Mutating a nanobody against a Priestia megaterium thermonuclease family protein

The starting design was a nanobody (VHH) modelled against the helical surface of a thermonuclease family protein from Priestia megaterium. Every structure and ranking here came from prediction, and none from an experiment.

Target sequence: MPELIKDLENSLYHYKAYVFEVTDGDTFKVDWDLGRRTTADEIIRFSRINAIELKDDGGEAAKKFTAERVENKTVILKTELDKRGKTKYGGFDRFLAEVYYQTEEGWVNLNDELLEAGLAVIYKRK

Starting nanobody: DVQLVESGGGLVQPGGSLRLSCAASESSYLSGDSAWYRQGPGEQRELVAVIFSDGEPFYADSVKGRFTISRDNAKNMVYLLMSNLRPEDTAVYYCNRLGGGPWGQGTQVTVSS

Modelled complex:
């Protein structure tokens, strides 16, 4: 019997992406290989959190924390959807994502790790 | 099953000093990004100081200039030297990896005149 695929819609909009520059604690740039090399850079913003701002004392610590885990590595991004159910595009606007990086123990959600470290706070509405 | 043991706390007068120590049961647990946290009565645990894997420190604004984090990789120990202590520093202090993990019992620091 073939195995049933549950929650197929939940598996959509997961992308492997190479991180080539971390700009602050909750923002970084990626290169996407979709089988036909495209040279466009995409900017990723962490969904649901704000890291400490770069201008504030903790901002460099948040940036360093993020960079140590993802910079020059491949991550998995689960992007947020716009009103039409598609990943938001606005020219070269930032994509909102849950960010997963690999450790020896498995995949870790970096959004959650920044919160637990005390380097970010929950952000949904203000 | 990593176990963390914090020590060195106690009762001190304002302006006093203490040196906290942290040991982990696994020798490499604290050699990455390590941190001290503290929790005051009725408060959430808050980040106090970080020592990154490359040795660079970070301090919360409330303790900058008064506390010094350090690490001895040969002994697998992380330390927090606390100087010019204030009553607001009263808390249970915990060590861990930056980002958390299993927690130890912590060590109580009480600053009282």
């Amino acid at each position: 019997m073939p195995e049933l695929i549950k929650d197929l819609e939940n598996s959509l909009y997961h992308y492997k992406a190479y991180v080539f520059e971390v700009t602050d604690g909750d923002t970084f740039k990626v290169d996407w290989d979709l089988g036909r090399r495209t040279t466009a850079d995409e900017i990723i913003r962490f969904s649901r959190i704000n890291a400490i701002e770069l201008k504030d004392d903790g901002g460099e610590a948040a940036k360093k924390f993020t960079a140590e885990r993802v910079e020059n590595k491949t991550v998995i991004l689960k992007t947020e959807l716009d009103k039409r159910g598609k990943t938001k595009y606005g020219g070269f606007d930032r994509f909102l994502a849950e960010v997963y990086y690999q450790t020896e123990e498995g995949w870790v959600n970096l959004n959650d790790e920044l919160l637990e470290a005390g380097l970010a706070v929950i952000y949904k509405r203000k | 099953d990593v176990q963390l043991v914090e020590s060195g706390g106690g009762l001190v007068q304002p302006g006093g000093s203490l040196r906290l120590s942290c040991a982990a049961s696994e020798s490499s647990y604290l050699s990455g990004d390590s941190a001290w946290y503290r929790q005051g009565p009725g408060e959430q645990r808050e980040l106090v100081a970080v020592i990154f894997s490359d040795g660079e420190p970070f301090y919360a604004d409330s303790v900058k200039g008064r506390f010094t984090i350090s690490r001895d990789n040969a002994k697998n120990m992380v330390y927090l030297l606390m100087s010019n202590l204030r009553p607001e520093d009263t808390a249970v202090y915990y060590c861990n990896r930056l980002g958390g993990g299993p927690w130890g019992q912590g060590t109580q620091v009480t600053v009282s005149s």

Numbering runs sequentially along each chain, not by an antibody scheme. Residues belong to the nanobody unless marked as the target's.

CDR2 lay along a target helix, with F52 and F58 packing against it and D54 and E56 forming salt bridges to target K64. D33 in CDR1 paired with target R69, and L98 in CDR3 rested on target F65 and A117. In the framework, Y37 touched target A117, L47 touched target L119, and D61 and K64 met target D57.

Variant 1. F52H/L98D replaced F52, which packed against target A61 and K64, and L98, which covered target F65 and A117. It ranked far worse than the start, and the model could not place it reliably. Both mutations made hydrophobic contacts more polar, and burying an aspartate against a phenyl ring was probably costly, though their effects could not be separated.

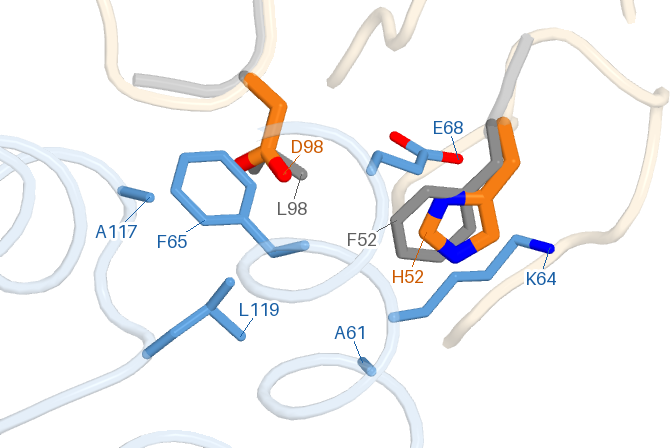
L98D and F52H overlaid on the earlier pose near target A61, K64, F65 and A117, with old side chains gray, new ones orange and target residues blue. Throughout, dashed lines are the polar contacts of just the one model drawn; the text goes by what most predictions agree on, which may be fewer bonds.

Variant 2. G32Y/L98P changed a CDR1 glycine with no consistent target contact, along with the leucine on target F65 and A117. Predicted affinity fell, and the binding pose became uncertain. Removing a glycine and adding a proline can each restrict a loop's shape, so either might have been responsible.

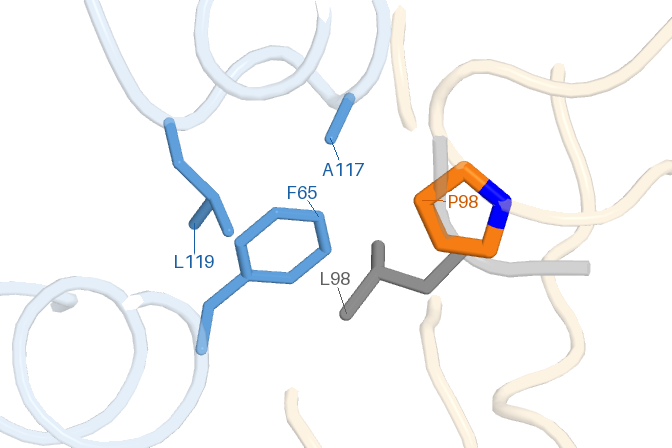
L98P beside target F65, A117 and L119.

Variant 3. D33E/F52Y lengthened the acid that paired with target R69 near target E68, and added a hydroxyl to the ring on target A61 and K64. This was expected to be a much weaker binder, with no dependable pose. Conservative as both mutations were, the longer acid may have approached target E68 too closely, or the hydroxyl may have lacked room.

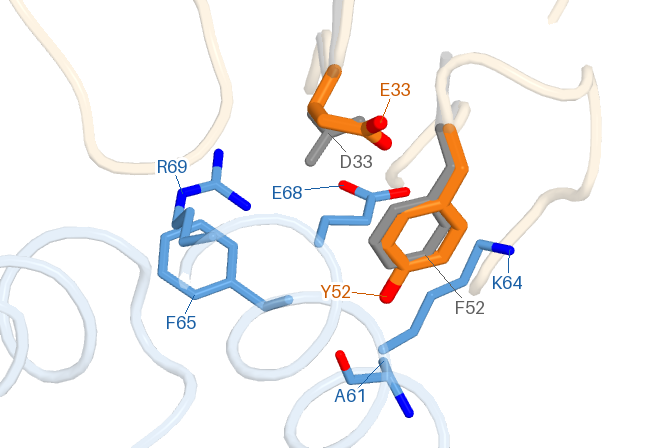
F52Y and D33E overlaid on the earlier pose, with target A61, K64, F65, E68 and R69.

Variant 4. E56D/F58M shortened an acid that both packed and paired with target K64, and replaced the ring lying on target G58 and A61. Predicted affinity dropped sharply, and no clear interface emerged. Such small target residues leave a shallow surface that a flat ring might cover better than flexible methionine, but neither mutation was isolated here.

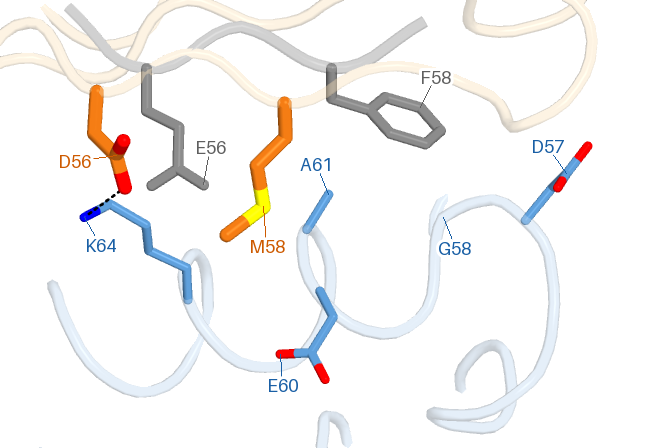
F58M and E56D near target D57, G58, A61 and K64.

Variant 5. S31R/L98I put arginine at a CDR1 position that made no regular contact, and an isomer of leucine at the spot facing target F65 and A117. The pair ranked far worse, leaving the docking unresolved. Isoleucine branches closer to the backbone and may have fitted poorly, although the large new arginine was also a suspect.

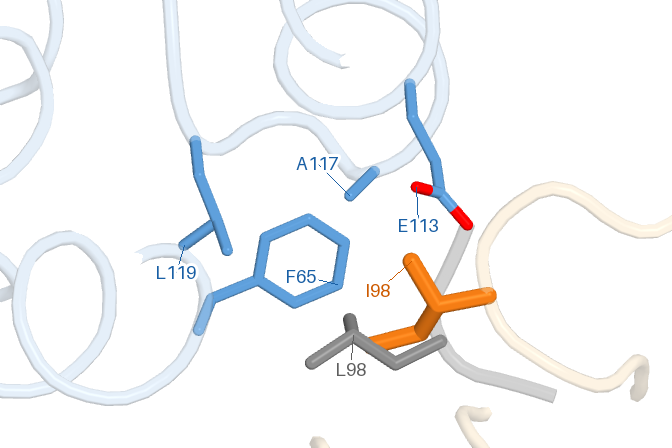
L98I with target F65, E113, A117 and L119.

Variant 6. E56D/L98I combined the shorter acid opposite target K64 with isoleucine in place of the leucine on target F65 and A117. Predicted affinity decreased, and the pose was again unreliable. Two losses now shared L98I, hinting that being hydrophobic was not enough at this position.

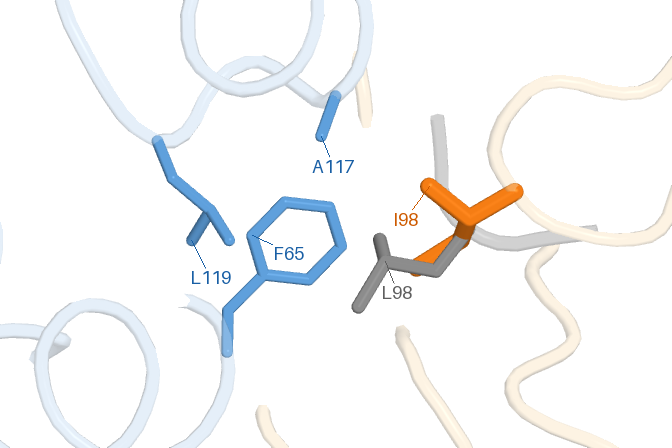
L98I facing target F65, A117 and L119.

Variant 7. F52V/S53N altered the ring on target A61 and K64 and the adjacent serine, which only grazed target E68. It ranked far below the start, without a credible binding mode. Valine would probably leave a gap where the ring had been, though asparagine could also have disturbed CDR2.

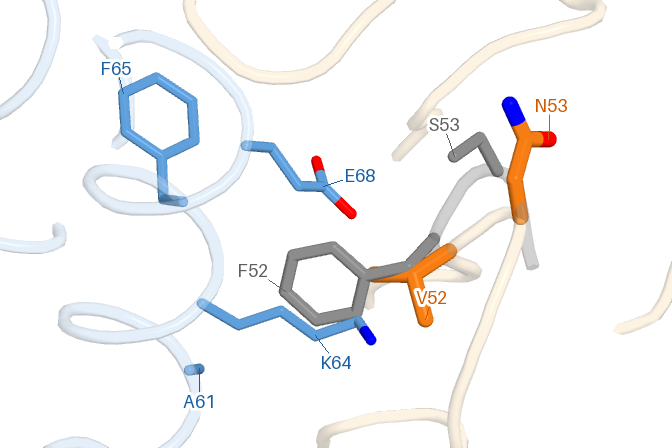
F52V and S53N overlaid on the earlier pose by target A61, K64, F65 and E68.

Variant 8. L98P alone replaced the leucine on target F65 and A117. Predicted affinity rose, making this the best design so far. Proline kept both partners while the rest of the interface adjusted: F52 reached target F65, F58 moved from target G58 toward D57 and E60, and D61 left target D57, relieving a close approach of like charges. The compact ring may have stiffened CDR3 while preserving a nonpolar contact. The result also pointed to G32Y as the liability in variant 2.

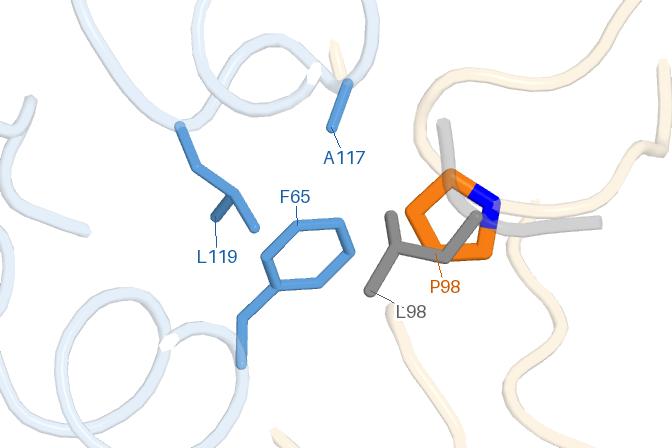
L98P against target F65, A117 and L119.

Variant 9. On the L98P background, F52W/Y59L enlarged the ring now nestled among target A61, K64, F65 and E68, and replaced a tyrosine that brushed target L54. Predicted affinity fell steeply, and the model found no convincing pose. Tryptophan may have been too bulky for that site, but Y59L could have contributed.

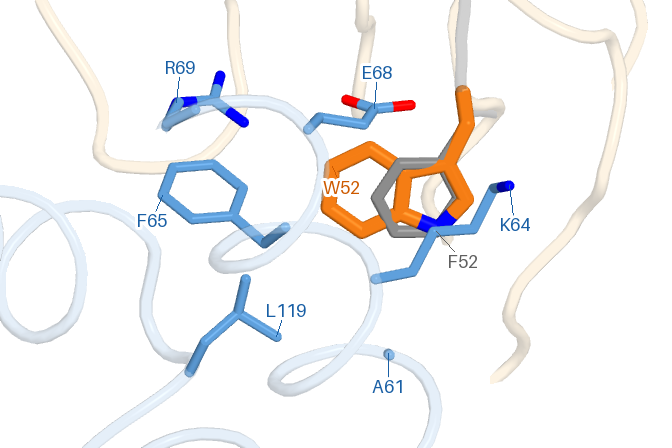
F52W overlaid on the earlier pose among target A61, K64, F65, E68 and R69.

Variant 10. D54S/P98I removed an acid paired with target K64 and exchanged the proline on target F65 and A117 for isoleucine. It ranked far worse than the best design so far and could not be docked with confidence. Losing a salt bridge and undoing the favorable proline were both plausible causes.

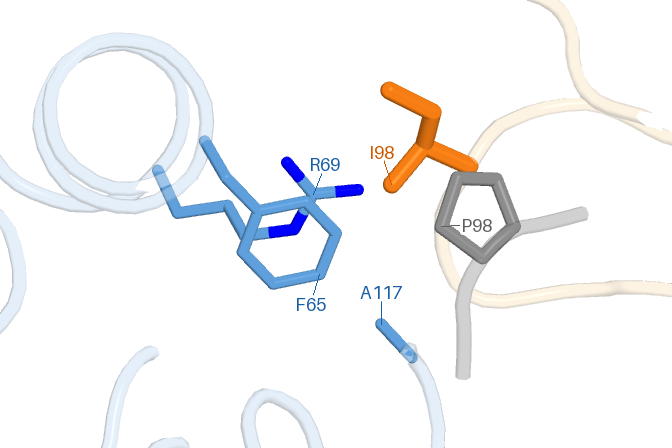
P98I near target F65, R69 and A117.

Variant 11. F58M/G99N replaced the ring on target D57, E60 and A61 and a CDR3 glycine that skimmed target E113, E116 and A117. A much weaker binder was expected, and its placement was uncertain. Methionine at 58 had now featured in two large losses, though giving the glycine a side chain so near the target helix might also have caused crowding.

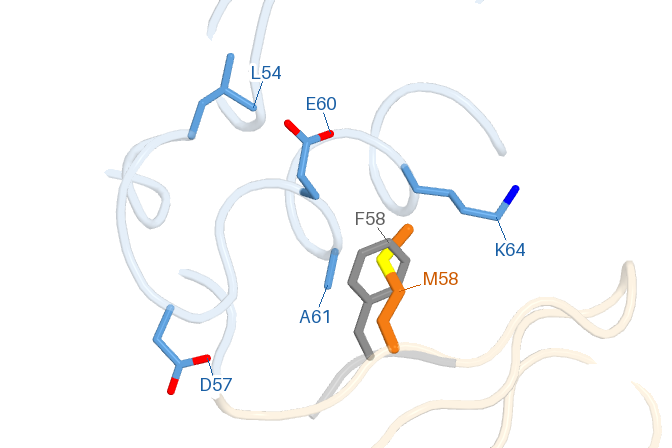
F58M beside target L54, D57, E60, A61 and K64.

Variant 12. D33G/Y59I removed the acid between target E68 and R69 and changed the tyrosine at the edge of target L54. Predicted affinity decreased greatly, with no trustworthy pose. Any relief from repulsion by target E68 may have been outweighed by losing the bridge to target R69, although the share due to Y59I was unknown.

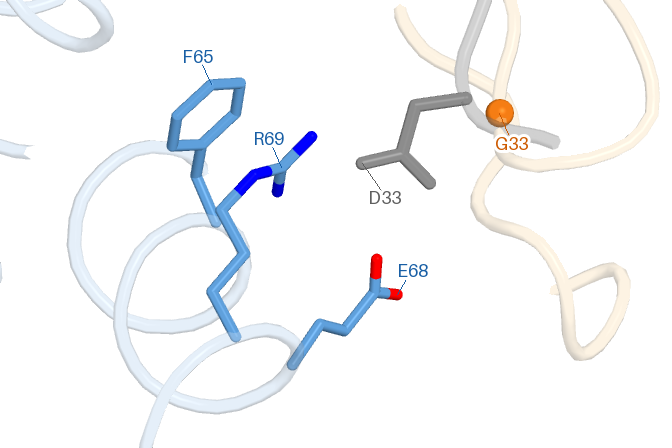
D33G opposite target F65, E68 and R69.

Variant 13. G99Q changed only the glycine lightly touching target E113, E116 and A117. It ranked far worse, and the model no longer settled on an interface. Here the loss belonged to one mutation. Position 99 probably needed glycine's small size or backbone freedom next to the proline, which would also fit variant 11.

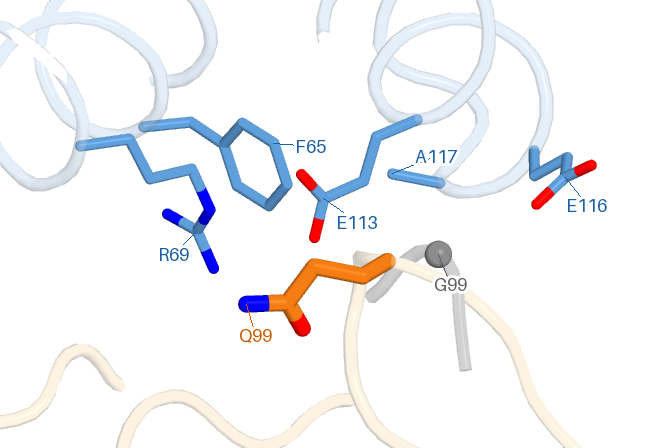
G99Q overlaid on the earlier pose near target E113, E116 and A117.

Variant 14. Y59H/G100R replaced the tyrosine that grazed target L54 and a CDR3 glycine with no lasting contact. Predicted affinity increased, and both mutations joined L98P in the best design so far. R100 formed salt bridges with target E105 and E113, while H59 only brushed target D57. F58 shifted from target E60 back to G58, and D61 returned from target K55 to D57. A long positive side chain reaching an acidic patch was the likeliest explanation, but neither mutation was tested alone.

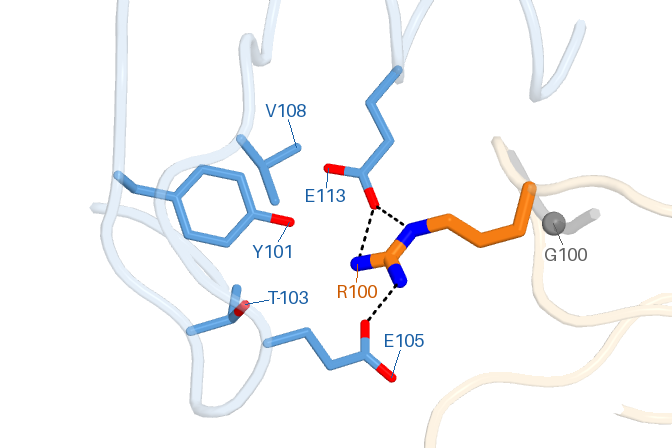
G100R with target Y101, T103, E105, V108 and E113.

Variant 15. F52Y/S53A added a hydroxyl to the ring among target A61, K64, F65 and E68, and removed one from S53, which by now hydrogen bonded to target E68. The variant ranked far worse and lacked a reliable pose. Alanine could not make that side-chain bond, and tyrosine may have fitted badly, as suspected in variant 3.

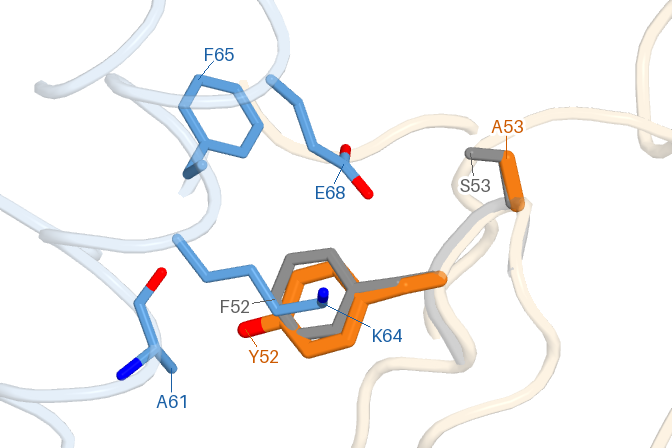
F52Y and S53A overlaid on the earlier pose against target A61, K64, F65 and E68.

Variant 16. F52K/E56W replaced the same ring on the target helix and the glutamate paired with target K64. Predicted affinity plunged, and no binding mode stood out. The pair removed an acid from beside target K64 and introduced a positive charge there, probably trading attraction for repulsion while also spoiling the packing.

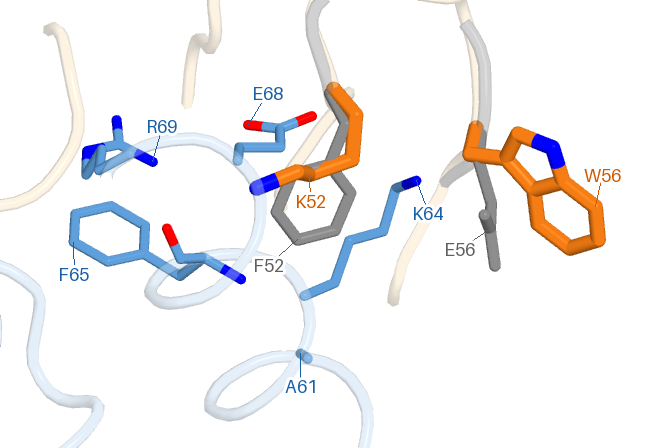
F52K and E56W overlaid on the earlier pose near target A61, K64, F65 and E68.

Variant 17. P57L/F58Y changed a CDR2 proline with no steady contact and the ring on target D57, G58 and A61. This was expected to be a stronger binder and became the best design so far. Y58 still lay on target G58 and A61 and now hydrogen bonded to target D57, while L57 stayed out of contact. R100 gained packing on target V108 and E113, and the nanobody's K64 lost its salt bridge to target D57. Keeping the ring while adding a hydrogen bond plausibly helped, though P57L might have acted through the backbone.

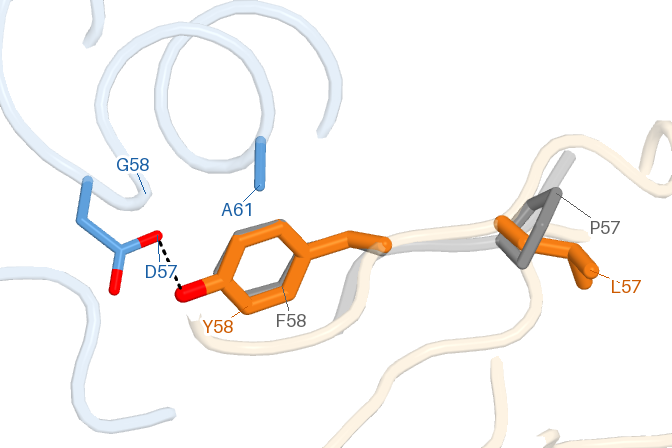
F58Y and P57L beside target D57, G58 and A61.

Variant 18. E56D alone shortened the glutamate that packed and paired with target K64. Predicted affinity was essentially unchanged, so E56 was kept. Aspartate made the same contacts, perhaps because the flexible lysine could meet either acid. That cast more suspicion on F58M in variant 4 and L98I in variant 6, although the background had since changed.

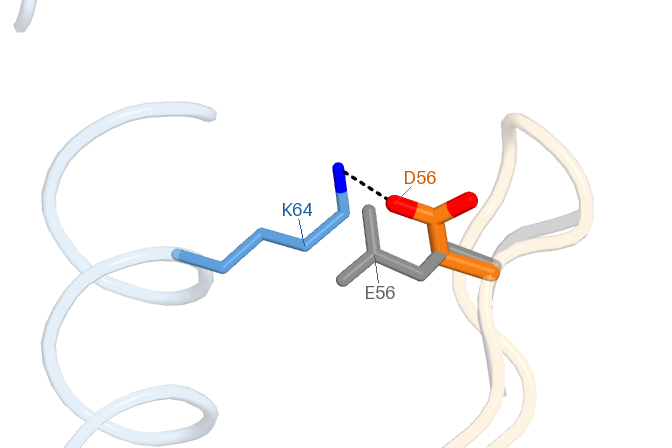
E56D next to target K64.

The best design overall was variant 17, carrying P57L/F58Y/Y59H/L98P/G100R. It ranked far better than the start and had a confidently predicted interface, in which R97 also paired with target E105 and Y37 hydrogen bonded to the backbone of target A117.

Final nanobody: DVQLVESGGGLVQPGGSLRLSCAASESSYLSGDSAWYRQGPGEQRELVAVIFSDGELYHADSVKGRFTISRDNAKNMVYLLMSNLRPEDTAVYYCNRPGRGPWGQGTQVTVSS

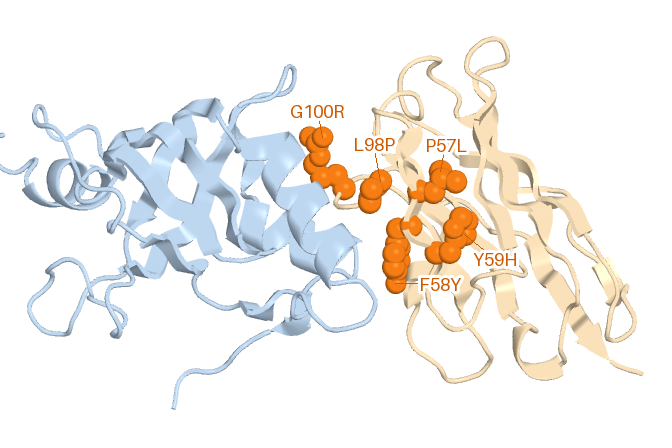
The final complex, with the target pale blue, the nanobody pale orange and side chains that differ from the start as orange spheres.

For this target, the predictions favored close packing flanked by complementary charges. The packing came from phenylalanine at 52 on the target helix, an aromatic ring at 58 (tyrosine could also bond to target D57), and proline at 98 on target F65 and A117, supported by the unvaried Y37 and L47. Around these sat acids at 54 and 56 for target K64, with either length tolerated at 56, aspartate at 33 for target R69, serine at 53 for target E68, and arginine at 100 for target E105 and E113.

The clearest thing to avoid was a side chain at 99, where glutamine alone caused a large predicted loss, followed by tyrosine at 32. Every variant that replaced F52 or D33, put methionine at 58, or put isoleucine or aspartate at 98 also ranked worse, but each carried a second mutation, so those warnings are less certain.